Side-chain recognition between a minibinder and a SleB domain protein

The target is a cell wall hydrolase SleB domain-containing protein from Hyphomicrobiales: MESERARELNCLARGIYFEARGESIRGMLAVGRVILNRVKSKAYPETVCGVVYQNKEKHNRCQFSFACDGKPDTIKERAEWGAILMHAAWLLASDKEETSPRLVRFATHYHADYVSPHWSRVLVLAGRIGHHLFYYDPTA

The starting design is a helical minibinder of 67 residues: QNDDDDDDLDDEAFDRRQRQMQEAHRELMRRAAENGDEFDWTEEVFRVLRERFPGFSDFMDRFLRRW

The two are predicted to dock like this:
């Protein structure tokens, strides 16, 4: 039976892959930190898998992605998956700022820079990393 | 005039960690190349990090207790 830590690692890595693929390492770590911050919040599910798949039917992106079967084929896919898994594992192991950018230390929200969600009007903009804007709730 | 500015990112600590992670990633890729299709990516990631970061196992034990 797959260990719980392996399951949570894969879910975090999948979340990063789907939400931040193509971003810099800093952007990927920032998205991963937001996922973990949500796990700590009572407003969200208490597991990484719960947070990553929270929006009802998980998108059927797994049918088209090595990230869900864990079997990258090409050298580039292997390097990419290995890097994502390794950074995800370190995020899981540490809350320290040196594992993710400080501006997302308390962030629980982000959106792509071309959208304008209603909640962005009531949260505090923490900053931009790549193509994402990150926010935190100062009352939390 | 040194580092008294309010830098939202501790670049030195982040960069140092990223160099260590790059070394770990190179080792992971070396093992993957040696093992082909039977490579267990998840388990080897944990193994490489445990070997190269002495505090890693303690952090993971705390994480597991929270889940």
């Amino acid at each position: 039976m797959e260990s719980e830590r392996a399951r949570e690692l894969n879910c975090l890595a999948r979340g990063i892959y789907f939400e931040a693929r193509g971003e810099s390492i800093r952007g990927m770590l920032a998205v991963g930190r937001v996922i973990l911050n949500r796990v700590k919040s009572k407003a969200y599910p208490e597991t990484v898998c719960g947070v990553v798949y929270q929006n009802k039917e998980k998108h059927n992106r797994c049918q088209f992605s090595f990230a869900c079967d864990g079997k990258p084929d090409t050298i580039k896919e292997r390097a990419e998956w290995g890097a994502i898994l390794m950074h995800a594992a370190w995020l899981l192991a540490s809350d320290k700022e040196e594992t993710s950018p400080r501006l997302v230390r308390f962030a629980t929200h982000y959106h792509a820079d071309y959208v304008s969600p209603h909640w962005s009007r009531v949260l505090v903009l923490a900053g931009r990393i790549g193509h994402h804007l990150f926010y935190y709730d100062p009352t939390a | 005039q040194n580092d008294d500015d309010d830098d939202d990112l501790d670049d030195e600590a982040f960069d140092r960690r990223q160099r260590q992670m790059q070394e770990a990633h190179r080792e992971l890729m070396r093992r993957a190349a040696e093992n082909g299709d039977e490579f267990d990516w998840t388990e080897e990631v944990f193994r490489v990090l445990r070997e190269r970061f002495p505090g890693f196992s303690d952090f993971m034990d705390r994480f597991l207790r929270r889940w």

Binder helix 2 lies along the target helix bearing G82, M86 and H87, while helix 3 reaches from that helix to target A6 and L9. Helix 4 covers target A89, L92 and A93 and extends toward target R5. All structures and binding changes here are computed from modelled interfaces, not measured. Swaps are always in the binder, and each variant is compared with the reference, the best design so far.

1. According to the prediction, F14N+W67N makes the binder no better or worse at holding the target. F14 packs on target R26 and L29, and W67 on target T47, whereas the asparagines at most graze the surface. Binder Q18 also loses its hydrogen bond to target H87. Both rings appear dispensable here, and the starting design remains the reference.

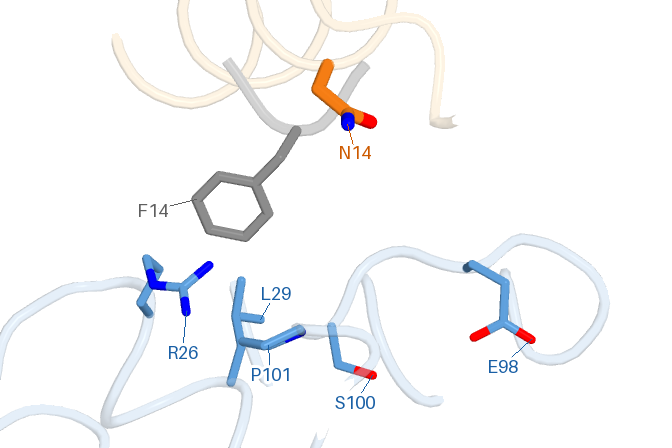
F14N near target R26, L29 and E98, with the old side chain gray, the new one orange and target residues blue. Each close-up shows one of several predicted models, with close polar atoms joined by dashes; the text goes by what most predictions agree on, which may be fewer bonds.

2. Per the model, M60L+L64F probably enhances recognition of the target. Leucine at 60 keeps methionine's packing on target L92 and A93 but leaves target R5. Phenylalanine at 64 covers target E8 as well as R5, plausibly resting on their aliphatic stems. Binder D61 gains a salt bridge to R5, and binder F63 reaches target L36. Helix 4 seems better seated, and both swaps enter the reference.

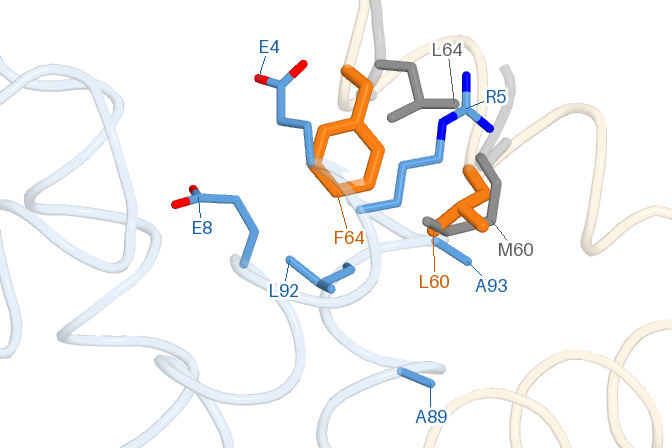
M60L+L64F beside target R5, E8, L92 and A93.

3. The binder with D15V+F56H is a weaker predicted hit than the reference. Position 15 has no lasting contact with either side chain. F56 lies on target A89, W90 and A93, but the more polar histidine retains only W90, and helix 4 neighbours lose contacts too. A poorer match to this nonpolar patch is the likely cause.

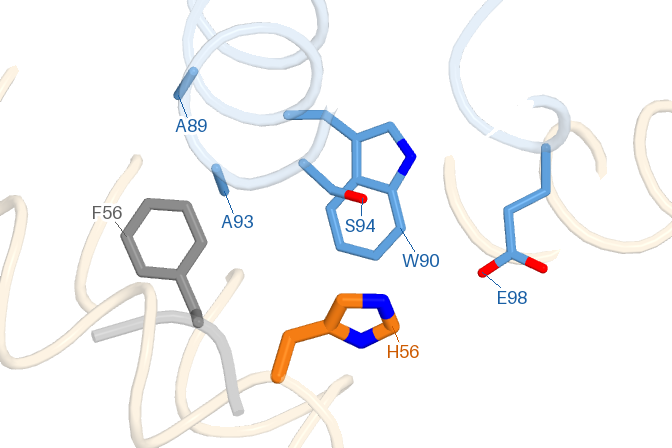
F56H beside target A89, W90 and A93.

4. D7E+D11S is predicted to leave the binder's hold about the same. D7 only brushes target R102 and L103, and D11 target R26. Their replacements make no steady contact, so little seems to be at stake. The reference stands.

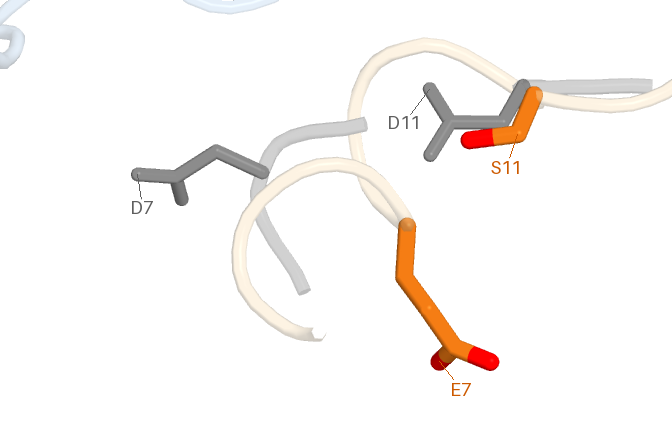
D7E+D11S, with the old binder laid onto the new pose and no target residue close enough to draw.

5. In the model, D10L+Q18W probably impairs recognition. Leucine at 10 gains packing on target R26, and tryptophan at 18 packs on target I25 and H87 in place of glutamine's hydrogen bond to H87. The lost bond or the added bulk may matter, but the contacts do not settle the cause.

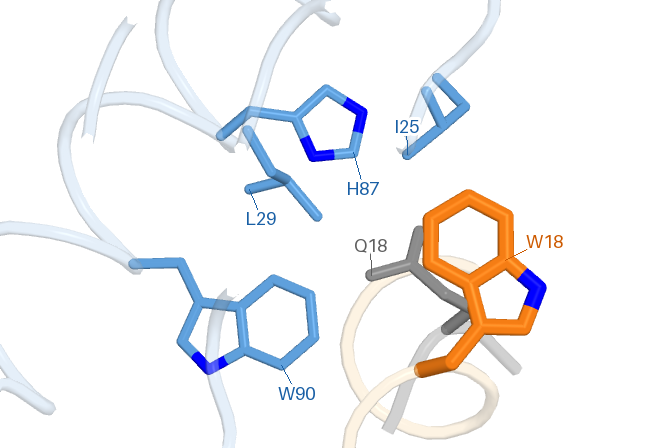
Q18W beside target I25, L29 and H87.

6. L9H+F46K gives a far weaker predicted hit than the reference. Binder L9 has only a glancing contact with target R102 to lose. F46, however, packs on target R5 and L9, and the lysine holds neither. The pose shifts, and binder A24, T42 and L60 lose packing. Putting a positive charge in place of a ring beside an arginine is the likelier source of the damage.

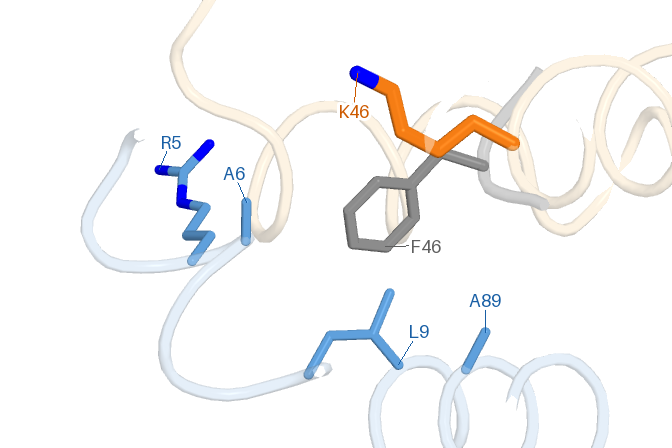
F46K near target R5, A6, L9 and A89.

7. According to the prediction, T42N+F56P makes the binder much worse at holding the target. Asparagine at 42 keeps threonine's packing on target L9 and hydrogen bond to target N10, losing A6. Proline at 56 gives up all the ring's packing on target A89, W90 and A93. It may also distort helix 4, where binder L60 and D61 lose contacts.

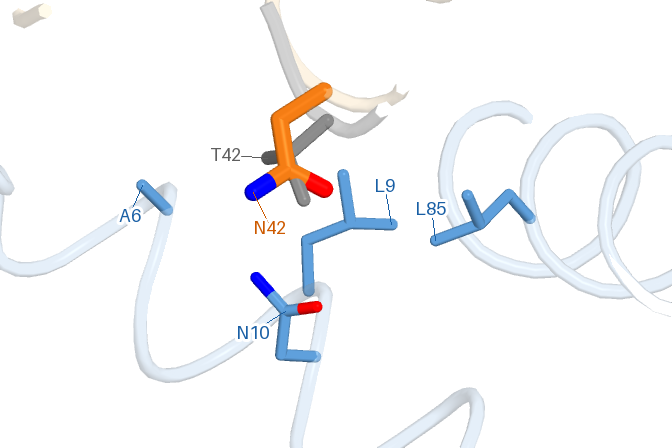
T42N beside target A6, L9 and N10.

8. Per the model, F14D+D15W probably impairs recognition. Aspartate at 14 abandons target R26 and L29 and just touches target E98, while tryptophan at 15 finds no partner. Variant 1 tolerates the loss of both this ring and the Q18 hydrogen bond, which goes here too. An acid near E98 or an unpartnered tryptophan is therefore a more plausible liability.

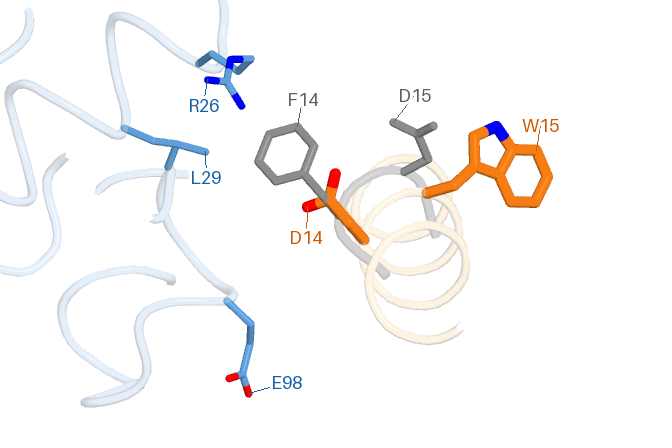
F14D+D15W near target R26, L29 and E98.

9. The binder with Q18E+A24Q is a much weaker predicted hit. Glutamate at 18 trades the hydrogen bond to target H87 for packing on target I25. Glutamine at 24 keeps alanine's contact with target M86 and adds a hydrogen bond to target W90, but binder M21 and H25 both come off M86. The longer side chain may crowd this close approach, although the new charge could contribute.

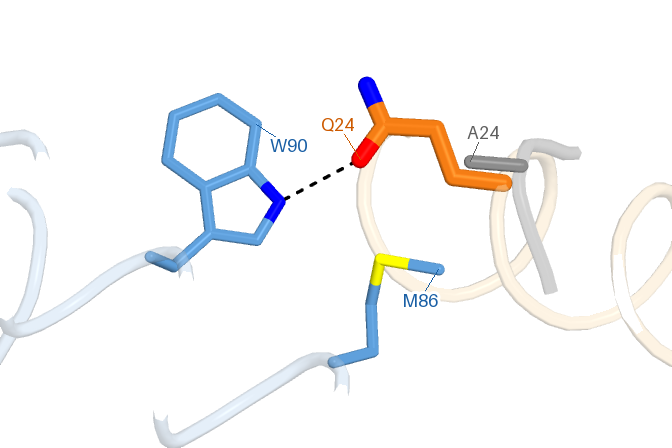
A24Q beside target M86 and W90.

10. Q18M+L60M is predicted to make the binder worse at holding the target. Methionine at 18 packs on target I25 instead of bonding to target H87. The restored methionine at 60 regains target R5 while keeping L92 and A93. Extra contact evidently need not mean a better fit, and either swap could be responsible.

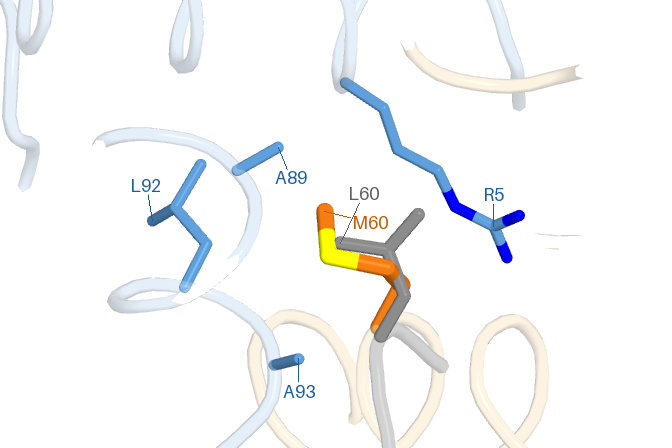
L60M beside target R5, L92 and A93.

11. The model indicates that L28I+F53D probably impairs recognition severely. L28 packs on target G82 and M86, but isoleucine, which branches nearer the backbone, reaches only M86. Aspartate at 53 still touches target W90, placing a charge where a ring was. Binder A24 also loses M86. Both poorer shape and the cost of shielding an acid from water are plausible explanations.

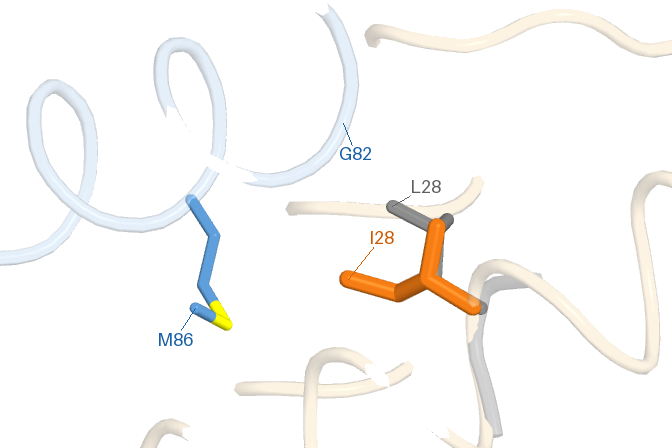
L28I beside target G82 and M86.

12. D15R+Q18M yields a predicted hit comparable to the reference, which stays in place. Position 15 remains out of contact despite the charge reversal. Methionine at 18 exchanges the hydrogen bond to target H87 for packing on target I25 and L29, apparently a fair trade.

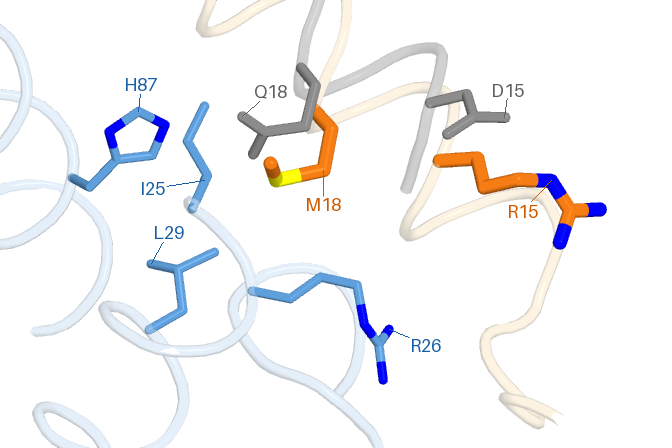
D15R+Q18M near target I25, R26, L29 and H87.

13. According to the prediction, D11S+Q18M leaves the binder no better or worse, and neither swap is kept. Serine loses a faint contact with target R26, and methionine packs on target I25, L29 and H87 without glutamine's hydrogen bond. With Q18M tolerated again, L60M becomes the likelier cause of the decline in variant 10.

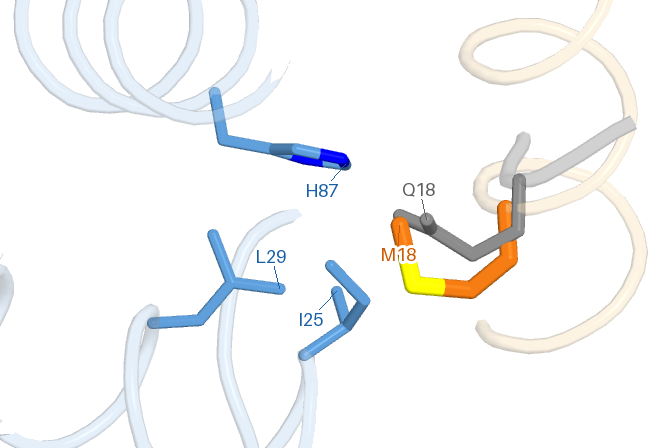
Q18M beside target I25, L29 and H87.

14. Per the model, V45A+F63Y probably impairs recognition greatly. V45 sits on target L85 and M86, which the shorter alanine scarcely reaches. F63 packs on target L36, V48 and L92, while tyrosine keeps only L92. A gap at one nonpolar site and an ill-fitting hydroxyl at the other could each contribute.

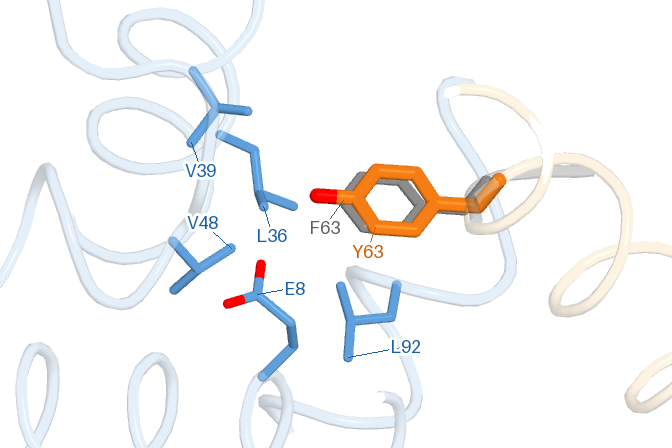
F63Y near target L36, V48 and L92.

15. The binder with H25L+F56K is a weaker predicted hit. H25 hydrogen-bonds to the backbone of target A79 and A83 and packs from A79 to M86. Leucine cannot form these bonds and touches only G82 and A83. Lysine at 56 keeps target W90 but loses A89 and A93, as histidine does in variant 3. Both sites lose contacts, so the cost cannot be apportioned.

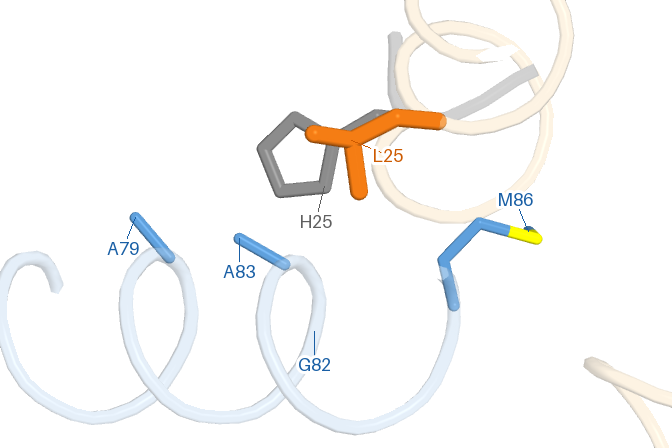
H25L beside target A79, G82, A83 and M86.

16. R17M+F59N is predicted to make the binder better at holding the target. Methionine at 17 packs on target W90 as arginine does, but without a charge. Asparagine at 59 keeps phenylalanine's contact with target A93 and adds a hydrogen bond to its backbone, which suits the end of a target helix. These features may outweigh some lost packing by binder F14, F56 and L60. Both swaps enter the reference.

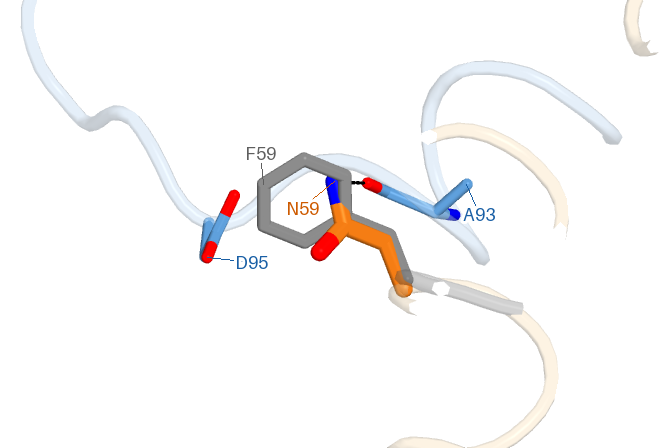
F59N beside target A93 and D95.

17. In the model, T42E+W67R probably leaves recognition intact. Glutamate at 42 keeps the packing on target A6 and L9 and hydrogen-bonds to target N10. Arginine at 67 forms a salt bridge with target E4, where tryptophan has no steady contact in this reference. Competition from water may cancel these polar gains, and neither swap is kept.

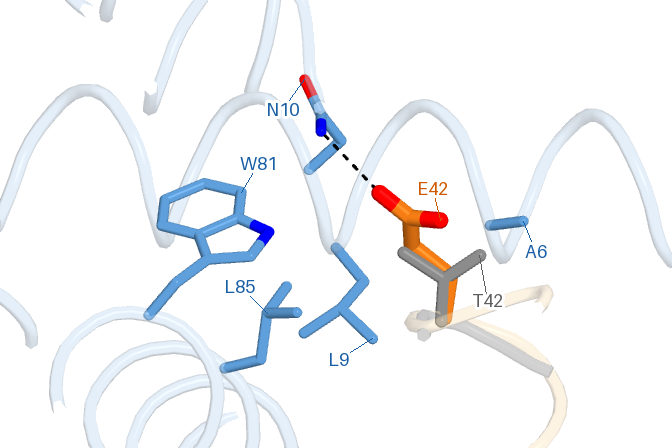
T42E beside target A6, L9 and N10.

18. F46M+F64D gives a weaker predicted hit than the reference. Methionine at 46 touches target R5 and L9 just as the ring does. Aspartate at 64 forms a salt bridge with R5 but loses target E8, and binder W41 and F63 also lose some packing. The charge pair apparently cannot make up for removing both rings.

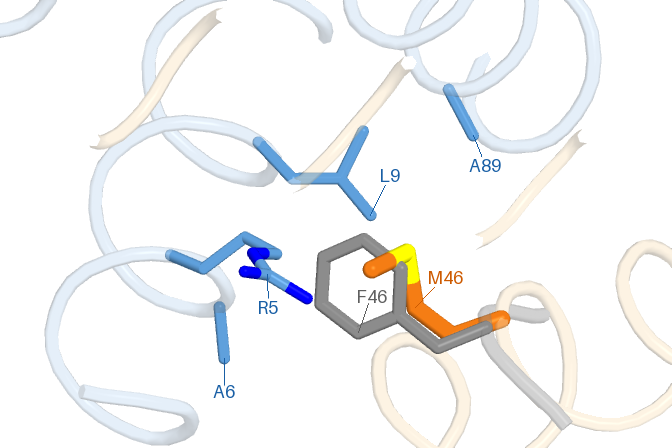
F46M beside target R5, A6, L9 and A89.

The best design overall is variant 16, which carries M60L+L64F+R17M+F59N. It is predicted to bind better than the start, with a confidently modelled interface: QNDDDDDDLDDEAFDRMQRQMQEAHRELMRRAAENGDEFDWTEEVFRVLRERFPGFSDNLDRFFRRW

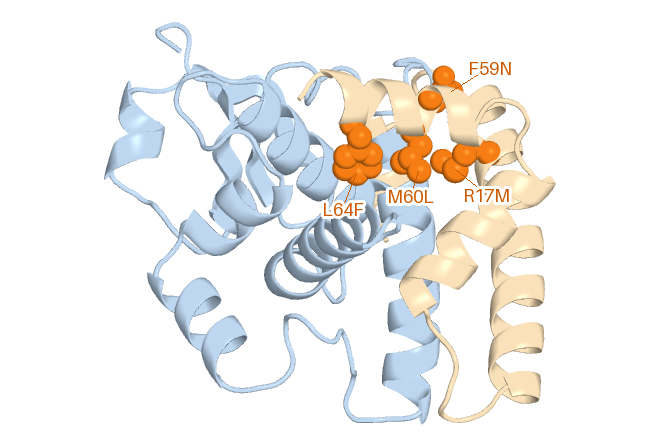
The final complex, with the target pale blue, the binder pale orange and side chains that differ from the start as orange spheres.

The predictions favor close, largely nonpolar packing along the target helix from G82 to A93, though paired swaps leave individual contributions uncertain. Around target G82, L85 and M86, they favor a small residue at binder 24, leucine at 28, valine at 45 and a histidine at 25 that bonds to the target backbone. Binder M21, W41 and L49 also pack here but are untested. Phenylalanine is favored at binder 46 against target R5 and L9, at 56 against A89 and A93, at 63 against L36, V48 and L92, and at 64 against R5 and E8. Leucine at 60 suits target L92, methionine at 17 lies on target W90, and asparagine at 59 bonds to the backbone of target A93.

Binder positions 7, 11, 15 and 67 appear permissive, and 18 accepts glutamine or methionine. The predictions argue against charges in place of the rings at 14, 46, 53, 56 and 64, proline in helix 4, extra bulk at 24, and giving up snug packing for an added polar contact.